# Antibody Fv mutations at a helix-and-loop surface of Bacillus FtsK

## Sequences and site

Target, from the Bacillus cell division protein FtsK: MSWARLSDEVASEHYEEAKQFVVTLKVVNVTDLQRKFLIGYVAAAKIMERLEEACIVGRYVHGEGRKVLMNI

Starting antibody Fv: VH: QVQLVESGGGLVKPGGSLRLSCVSSGFSVSDYLMSWVRQAPGGGLEWVANINPVGSRTYYVDSVKGRFTSSRDNTKNSLFLQLNSLRAEDTGIYYCTRIGVSSFNWGQGTLVTVSS VL: DVVLTQSPLSLPVILGQPASISCRSSQSLVNSNGYNLFNWFQQRPGQSPRRLIYKVSNRDSGVPERFSGSGSGTDFTLEISRVEAEDVGIYYCMQLVKGIITFGQGTKVEIK

Co-folded model of the target and the binder:
């Protein structure tokens, strides 16, 4: 099993819970997902990419993180 | 293939109510920011409402606040817009949209006519 | 809230000639707190809108190369390098800020 396949599976497994967690926040970082779900960086980053594509979170802004678009 | 199909439009008198539906396929409505946009006859596009993926937050254009309510039913992969206390200026085609960075999808629209 | 103002509102064009549509935002998008998603849409007669341009300057899938977008801050432009008959319709700028969508008034493009 490749690392890419494993991280895809972990990301998919946690995505629904991550979405519900993130919509309660004003700002979110990849590390928030890592700590909340005890997952690696790559899986958390894949979750964040899906959230950004769906316009749930905004672009990364260095030093400020990502804003949750309907909570600001 | 992403598809959005609106229904529930019709002719109604001022003060009446309608319930619009948007049945979606090719994606899960629970994964995207969804929107209603309307267009008056001969007029431009006007954003009406947004609903977040889990349904916990909705935003409305000021002219419909207190009269329109957006909701979703994830088990039917559907979005709803309840139109109450309708006015003549609410007349138009109502589109359901799926909002994304790399894509932005529209339904065919459903016509709402508010007339005496 | 953000207001988008398009100019011109009516644009008669000659086949094969360039055309340009401007959109001005009432607030700079550079300092936005939210996600800046600036789009251009085309609505042909009798059809639902379709997106032409996203993120200011990226053509959407299947959009001809004659369409280009540019701009920054408060001023944005859609250009058609060589107008074709199929380009007749109404063009809208749009932005998404803090989960709220704002459209311009529309620019009606017609062949002279």
């Amino acid at each position: 099993m490749s690392w890419a396949r494993l991280s895809d599976e972990v990301a998919s497994e946690h995505y629904e819970e991550a979405k519900q967690f993130v919509v309660t926040l004003k700002v979110v970082n990849v590390t928030d997902l890592q700590r909340k779900f005890l997952i690696g960086y790559v899986a958390a980053a894949k979750i964040m990419e899906r959230l950004e594509e769906a316009c749930i979170v905004g672009r990364y802004v260095h030093g400020e993180g990502r804003k949750v678009l309907m909570n600001i | 293939q992403v598809q959005l199909v609106e229904s529930g439009g019709g002719l109604v008198k001022p003060g009446g109510s309608l319930r619009l539906s948007c049945v979606s396929s090719g994606f899960s409505v629970s994964d995207y920011l969804m929107s209603w946009v309307r267009q008056a006859p001969g007029g431009g596009l006007e954003w009406v409402a947004n609903i977040n993926p889990v349904g916990s937050r909705t935003y409305y254009v000021d002219s419909v606040k207190g009269r329109f309510t957006s909701s979703r039913d994830n088990t039917k992969n559907s979005l709803f817009l309840q139109l109450n206390s309708l006015r003549a200026e609410d007349t138009g085609i109502y589109y359901c949209t799926r909002i994304g960075v790399s894509s932005f999808n529209w339904g065919q629209g459903t016509l709402v006519t508010v007339s005496s | 809230d953000v207001v988008l103002t398009q100019s011109p509102l009516s644009l008669p064009v000659i086949l094969g000639q360039p055309a340009s549509i401007s959109c001005r935002s009432s607030q700079s998008l550079v300092n936005s707190n939210g996600y800046n998603l600036f789009n251009w849409f085309q609505q042909r007669p009798g059809q639902s809108p379709r997106r032409l341009i996203y993120k200011v300057s990226n053509r959407d899938s299947g959009v001809p190369e004659r369409f280009s977008g540019s701009g920054s801050g408060t001023d944005f432009t859609l250009e058609i390098s060589r107008v074709e008959a199929e380009d007749v319709g109404i063009y809208y700028c749009m932005q998404l800020v803090k989960g709220i969508i704002t459209f311009g008034q529309g620019t009606k493009v017609e062949i002279k």

The site combined helical residues, including Glu16, Lys19, Val23, Glu53 and Ala54, with loop residues such as Cys55, Ile56, Arg59, Lys67 and Met70. Antibody residues carry the prefix H: (heavy) or L: (light), target residues carry none, and numbering is sequential along each chain. All structures and binding effects described here were computed, and none was measured.

Each mutant was built on and compared with the reference, the best design up to that point, which was initially the starting Fv.

## The helical face and Glu53

The first mutant combined H:D31S and L:L96F. H:Asp31 had formed a salt bridge with Lys19 while lying near the like-charged Glu16, and L:Leu96 had no stable contact. Predicted affinity decreased. Both new side chains only grazed the target, and a backbone hydrogen bond from H:Leu33 to Ala54 disappeared. Losing the salt bridge may have cost more than was gained by relieving repulsion.

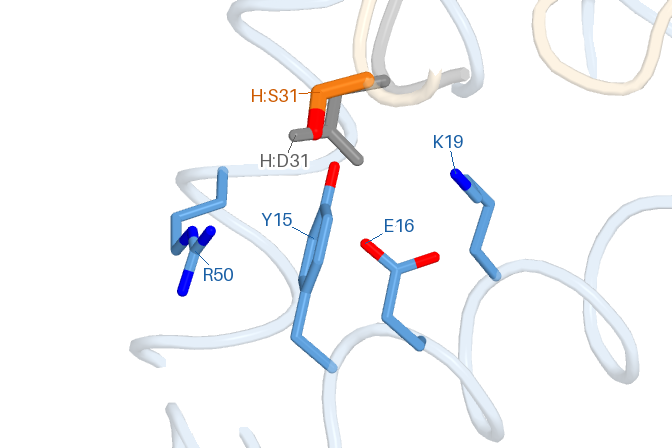
H:D31S near Tyr15, Glu16, Lys19 and Arg50, with the old side chain in gray, the new one in orange and target residues in blue. In every panel, a dashed line is a polar contact in that particular model; a bond that most other predictions lack is treated as absent in the text.

H:S102T was paired with L:N31D. H:Ser102 had hydrogen-bonded to Glu53 through both backbone and side chain, whereas L:Asn31 lacked a regular partner. Predicted affinity was essentially unchanged. Threonine, which retains the hydroxyl, kept both bonds, and the aspartate found no lasting contact.

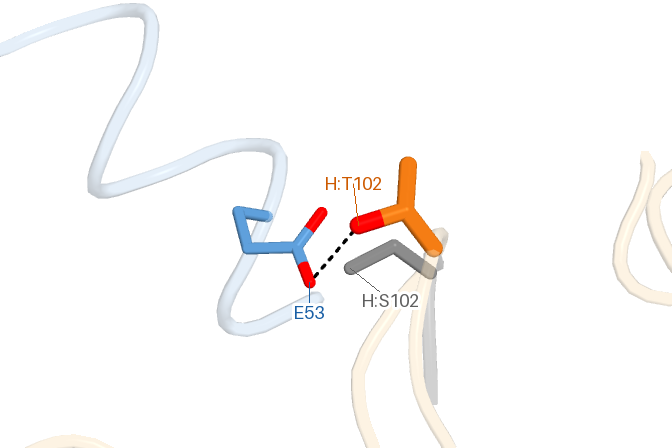
H:S102T beside Glu53.

H:Y32P and L:L37F replaced residues that had rested against Ala54 and Cys55, respectively. This mutant was predicted to bind far worse. It could not be placed reliably on the target. Proline may have distorted CDR-H1, or phenylalanine may have crowded Cys55.

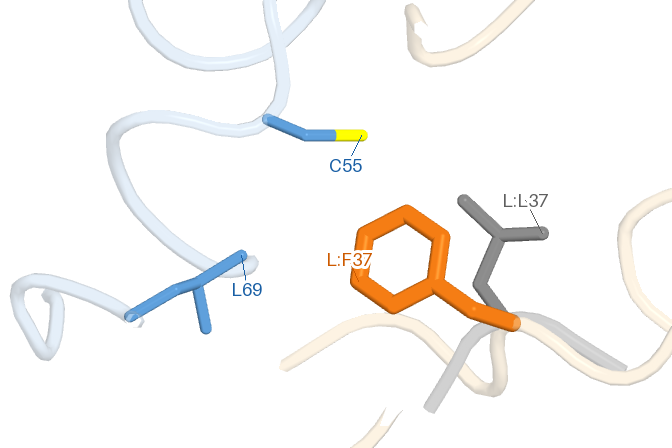
L:L37F near Cys55 and Leu69, with the mutant overlaid on the reference pose.

H:G100S added a side chain where glycine had only brushed Glu53 and Cys55. No appreciable change in affinity was predicted. The serine lay against Glu53 and hydrogen-bonded to it, but CDR-H1 lost contacts with Ala54 and Cys55, which may have offset the gain.

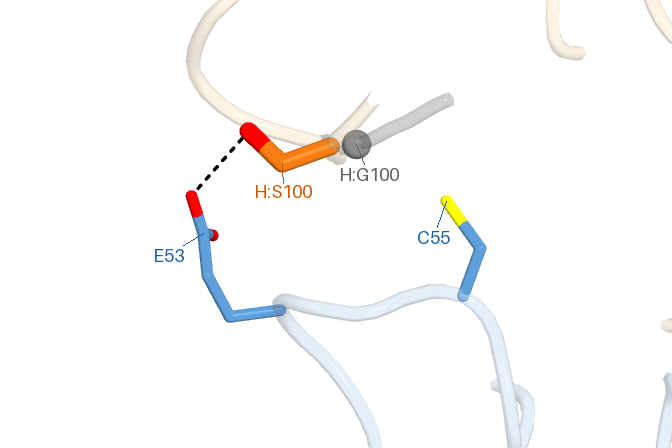
H:G100S with Glu53 and Cys55.

H:S102G removed the hydroxyl-bearing side chain that had bonded to Glu53. This mutation was expected to reduce affinity. No dependable pose emerged, but the result, alongside the tolerated threonine, suggested that the loop benefited from a hydrogen-bonding side chain here or suffered from glycine's flexibility.

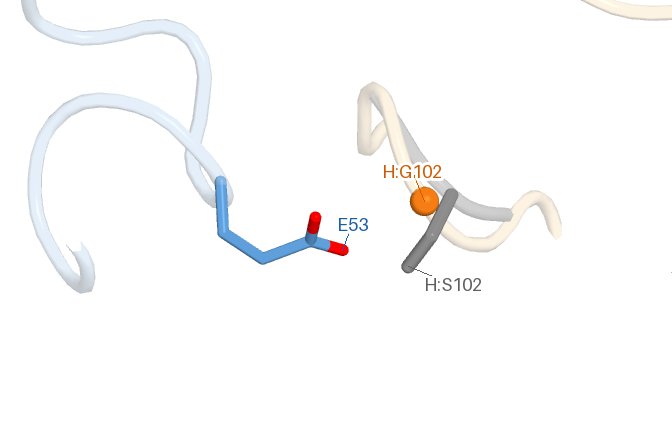
H:S102G next to Glu53.

## The Met70 surface and its borders

The next mutant carried H:L33M, H:N52V, H:R57Q and H:G100N. H:Leu33, H:Asn52 and H:Arg57 had all touched Met70, with the leucine also engaging Ala54 and Cys55 and the arginine bonding to Asn71; H:Gly100 had made only glancing contacts. The mutant was predicted to bind about as well as the reference. Methionine and valine stayed on Met70, glutamine met Ile72, and asparagine bonded to Glu53. The Ala54, Cys55 and Asn71 contacts were lost, so gains and losses may have balanced.

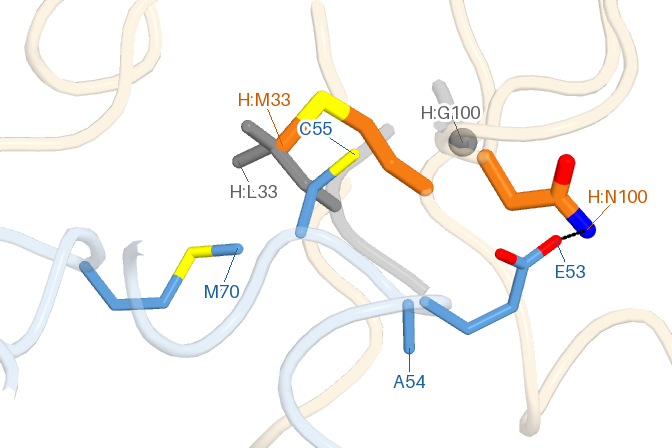
H:L33M and H:G100N with Glu53, Ala54, Cys55 and Met70.

H:S30K and H:N52L were then combined with H:S102T and L:N31D. H:Ser30 had made a backbone hydrogen bond to Lys19, H:Asn52 had lain on Met70, H:Ser102 had bonded to Glu53, and L:Asn31 had been unengaged. Predicted affinity increased, and all four mutations entered the reference.

The lysine kept the backbone bond and added a salt bridge to Glu16, despite sitting near Lys19. Leucine gave Met70 a nonpolar partner, threonine added packing against Glu53, and L:Asp31 grazed Lys67. Elsewhere, H:Asp31 gained a salt bridge to Arg50. Because H:S102T and L:N31D had been neutral as a pair, the lysine, the leucine or both probably contributed.

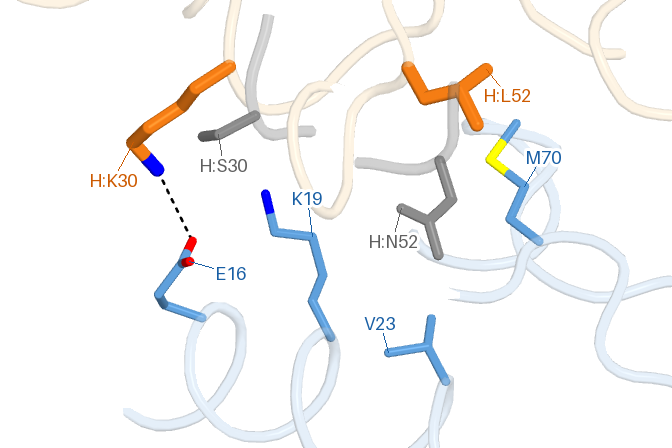
H:S30K and H:N52L with Glu16, Lys19, Val23 and Met70.

H:L33T, H:V54P, H:R57D and L:N33G were introduced together. In the new reference, H:Leu33 had contacted Met70, and H:Val54 had nestled among Lys19, Val23, Ile56 and Ile72. H:Arg57 had bonded to the Ile72 backbone, while L:Asn33 had skimmed Gly58 and Leu69. Predicted affinity fell sharply. The binding mode was too uncertain to assign contacts, although reduced nonpolar coverage and a proline-constrained CDR-H2 were plausible causes.

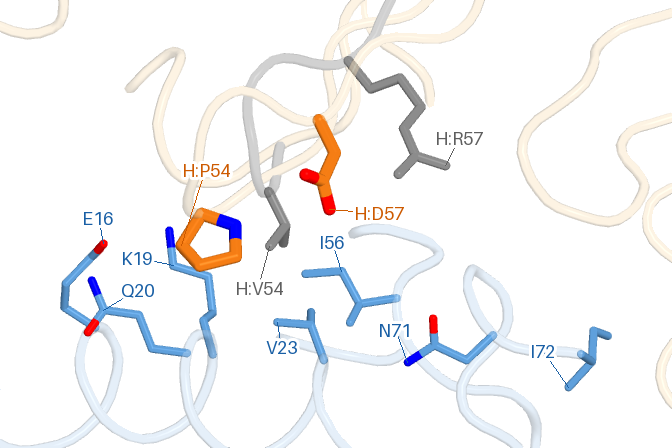
H:V54P and H:R57D near Lys19, Val23, Ile56, Asn71 and Ile72.

H:L52N and H:T102S restored two starting residues, replacing the leucine on Met70 and the threonine on Glu53. The pair was expected to reduce affinity. Asparagine still touched Met70, and serine kept the hydrogen bonds but not the packing; the H:Asp31 bridge to Arg50 and the H:Arg57 bond to Ile72 also disappeared. Given the earlier near-equivalence of serine and threonine, loss of the leucine was the likelier cause.

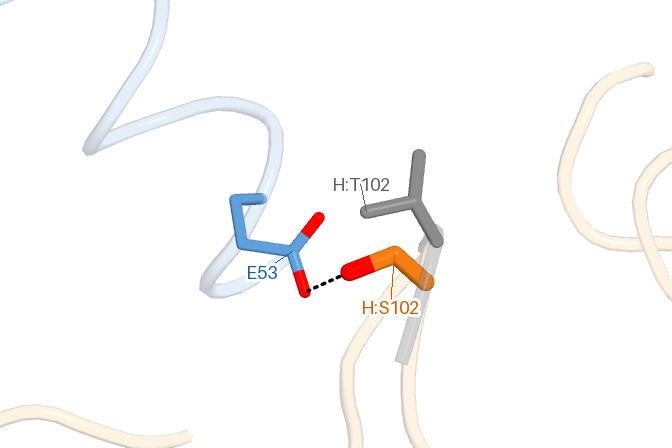
H:T102S beside Glu53.

H:V54E and H:I99L altered the valine in the Val23 and Ile56 patch and an isoleucine that had barely reached Glu53 and Cys55. A large decrease in affinity was predicted. Leucine settled against Cys55, while glutamate retained Lys19 and Val23 but lost both isoleucines and formed no salt bridge. An uncompensated charge on a largely nonpolar patch was a likely liability.

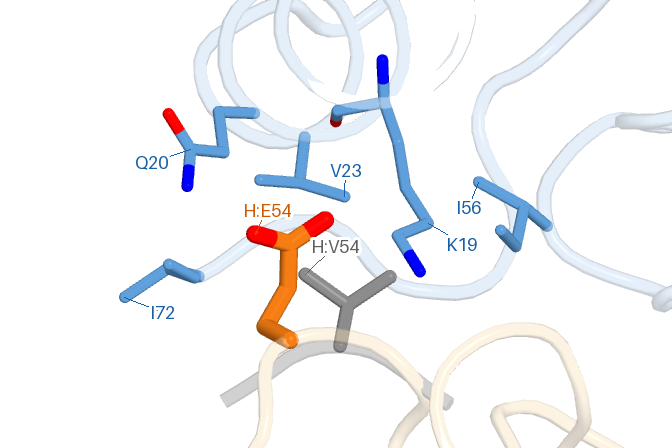
H:V54E with Lys19, Gln20, Val23, Ile56 and Ile72.

## CDR-L1 and the heavy-chain core

Another mutant combined H:K30S, H:F104Y, L:D31N and L:Y35N. H:Lys30 had paired with Glu16, and L:Tyr35 had lain across Glu52, Gly58 and Arg59. L:Asp31 had only approached Lys67, and H:Phe104 had no persistent contact. The mutant was predicted to bind worse. The Glu16 salt bridge and all of the L:Tyr35 packing vanished, and either loss could have been responsible; the other two positions gained nothing.

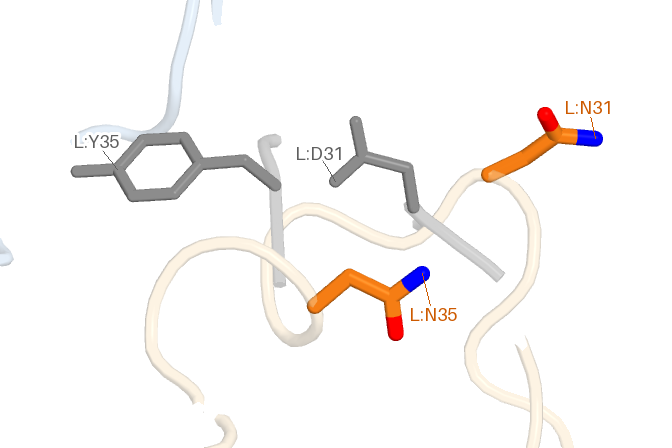
L:Y35N and L:D31N, with the reference overlaid on the mutant pose and no target residue close enough to be drawn.

H:S103F was tested with L:V30D. H:Ser103 had made backbone and side-chain hydrogen bonds to Glu53, whereas L:Val30 had no steady partner. These mutations were expected to enhance affinity, and both were carried forward. Phenylalanine gave up the bonds and instead leaned on Glu53, which gained a hydrogen bond from the H:Val101 backbone. The ring may have shielded the remaining polar network, although an indirect effect of L:Asp30, which made no stable contact, could not be excluded.

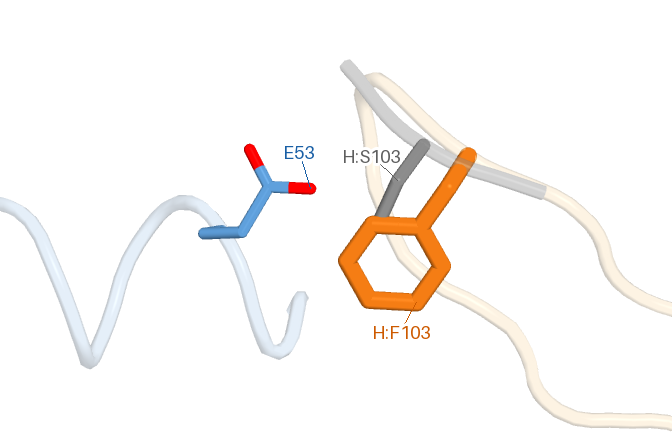
H:S103F against Glu53.

H:V54N and L:Y35D put polar side chains in place of a valine touching Lys19, Val23 and Ile56 and a tyrosine covering Gly58, Arg59 and Leu69. Predicted affinity dropped steeply. Asparagine merely brushed Gln20, and aspartate kept only Leu69, without pairing with Arg59. The loss probably reflected reduced packing at one or both positions.

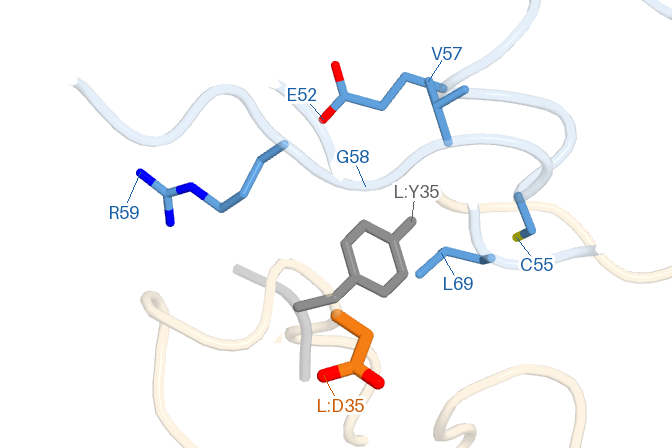
L:Y35D near Glu52, Cys55, Gly58, Arg59 and Leu69.

H:L33I exchanged a leucine on Met70 for its isomer. This single mutant was predicted to bind better and became the reference. Isoleucine also touched Met70, and H:Arg57 lost its packing with Ile72, so the contacts did not explain the gain. A better fit of this particular nonpolar shape was one possibility.

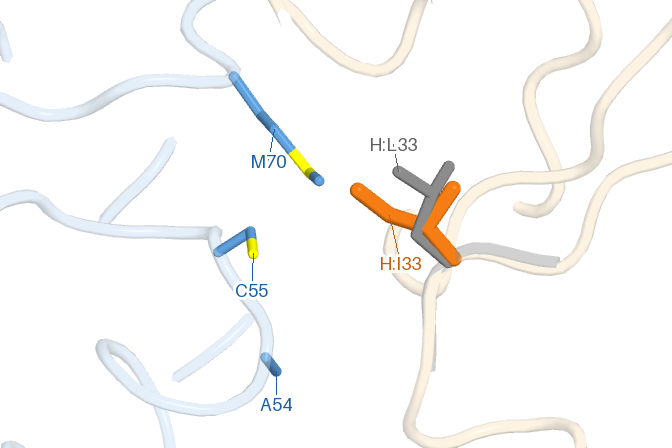
H:L33I with Ala54, Cys55 and Met70.

H:K30H, H:V101Y, L:S32Y and L:N33Q came next. H:Lys30 had bridged to Glu16, H:Val101 had held Glu53 through backbone bonds and packing, L:Ser32 had been free, and L:Asn33 had contacted Val61 and Lys67. Together they were expected to reduce affinity. H:Tyr101 preserved the bonds and reached Glu52, but histidine lost the salt bridge, glutamine made only fleeting contacts, and L:Tyr32 found no partner. The result again suggested, without isolating it, a role for the positive charge facing Glu16.

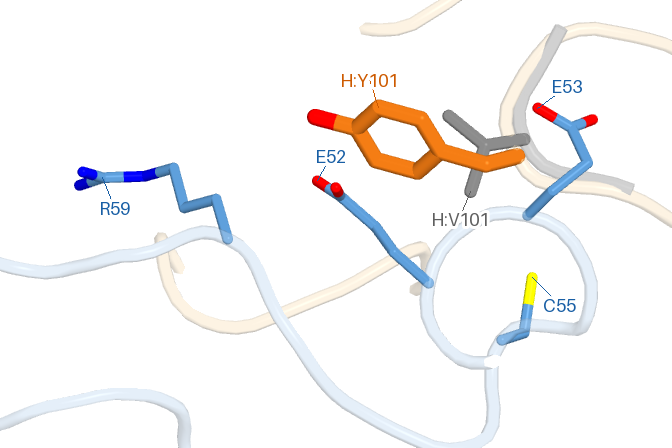
H:V101Y near Glu52, Glu53, Cys55 and Arg59.

A further mutant contained H:V54W, H:T102H, L:S32K and L:G34E. H:Val54 had occupied the patch at Lys19, Val23 and Ile56, and H:Thr102 had bonded to Glu53. L:Ser32 had no regular contact, and L:Gly34 had grazed Arg59. The mutant was predicted to bind much worse. This occurred although L:Lys32 and L:Glu34 formed salt bridges with Glu64 and Lys67, respectively, and histidine kept the Glu53 bonds. Tryptophan traded Lys19 for Met70, which lost contact with H:Pro53, suggesting that the large ring disturbed CDR-H2 packing.

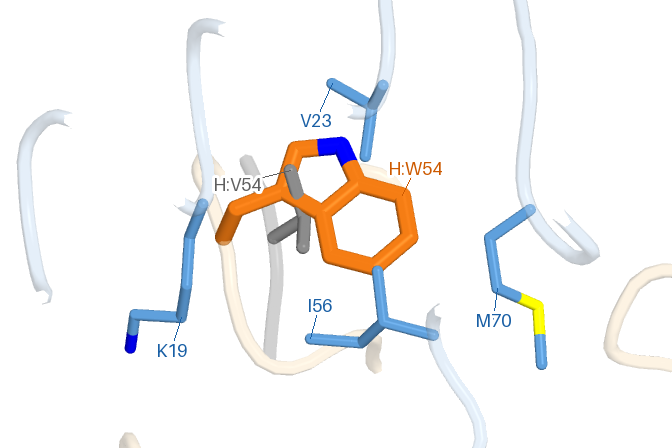
H:V54W with Lys19, Val23, Ile56 and Met70.

## The light-chain rim near Cys55

L:G99F placed an aromatic ring where glycine had made no lasting contact. Predicted affinity remained about the same. Phenylalanine reached Leu69 and Met70, and H:Ile33 took over from L:Leu96 against Cys55. The added packing may have been offset by the cost of replacing a flexible glycine.

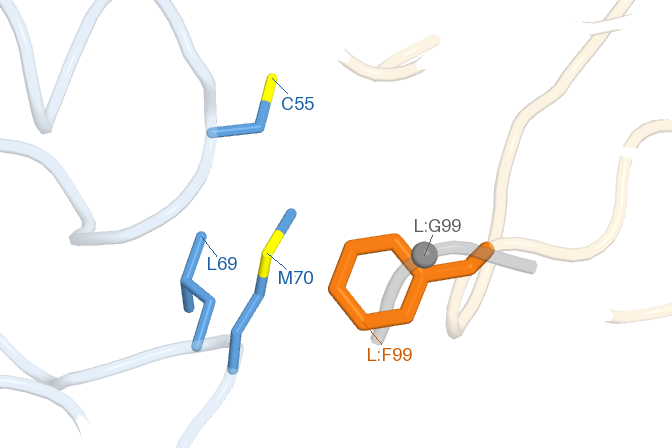
L:G99F near Cys55, Leu69 and Met70.

L:N36P changed an asparagine without a stable target partner. It was expected to leave affinity largely unaffected. Proline was likewise unengaged, consistent with a position outside the interface.

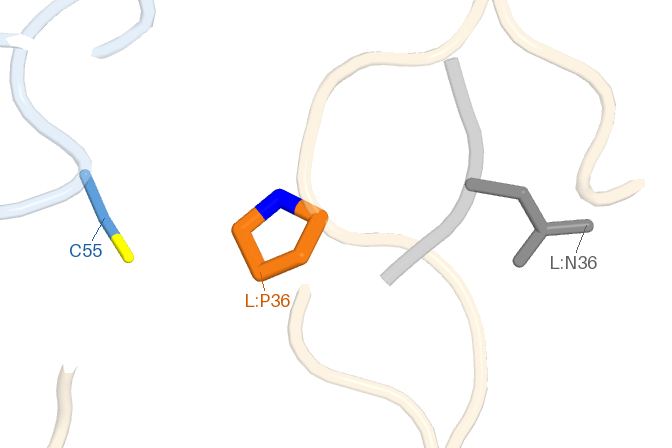
L:N36P near Cys55, with the reference overlaid on the mutant pose.

## The complete interface

The best design was the reference established by H:L33I, which also carried H:S30K, H:N52L, H:S102T, H:S103F, L:V30D and L:N31D. It was predicted to bind far better than the starting Fv, with a confidently modelled interface.

Final sequence: VH: QVQLVESGGGLVKPGGSLRLSCVSSGFSVKDYIMSWVRQAPGGGLEWVANILPVGSRTYYVDSVKGRFTSSRDNTKNSLFLQLNSLRAEDTGIYYCTRIGVTFFNWGQGTLVTVSS VL: DVVLTQSPLSLPVILGQPASISCRSSQSLDDSNGYNLFNWFQQRPGQSPRRLIYKVSNRDSGVPERFSGSGSGTDFTLEISRVEAEDVGIYYCMQLVKGIITFGQGTKVEIK

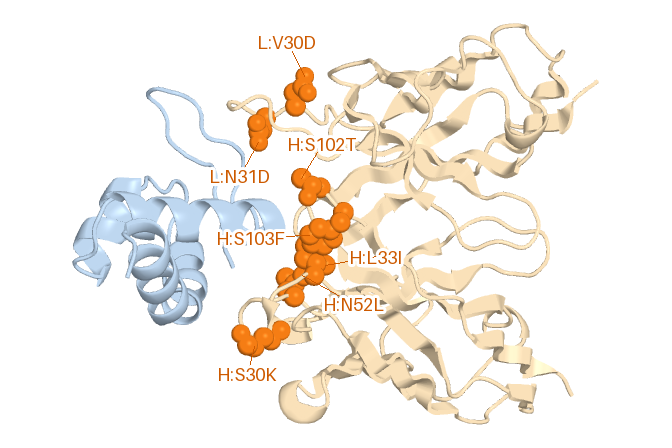
The final complex, with the target in pale blue, the Fv in pale orange and side chains that differ from the start as orange spheres.

The predictions favored complementary charges on the helical face, with H:Lys30 opposite Glu16 and H:Asp31 between Lys19 and Arg50. Met70 was best served by the aliphatic H:Ile33 and H:Leu52, together with H:Pro53, and the Val23 and Ile56 patch by the compact, nonpolar H:Val54. Around Glu53, they favored backbone bonds from H:Val101, a small hydroxyl-bearing residue such as H:Thr102, and aromatic cover from H:Phe103. On the light-chain side, L:Tyr35 lay against Arg59 and L:Asp31 paired with Lys67. Of the retained mutations, only H:L33I was assessed alone.

The predictions argued against replacing H:Ser102 or its threonine counterpart with glycine. From combined mutants only, they also disfavored removing the CDR-H1 charges, shrinking L:Tyr35, replacing H:Tyr32 with proline, and exchanging H:Val54 for proline or a polar, charged or bulky residue. Additional hydrogen bonds, salt bridges or packing at the rim did not by themselves ensure higher predicted affinity.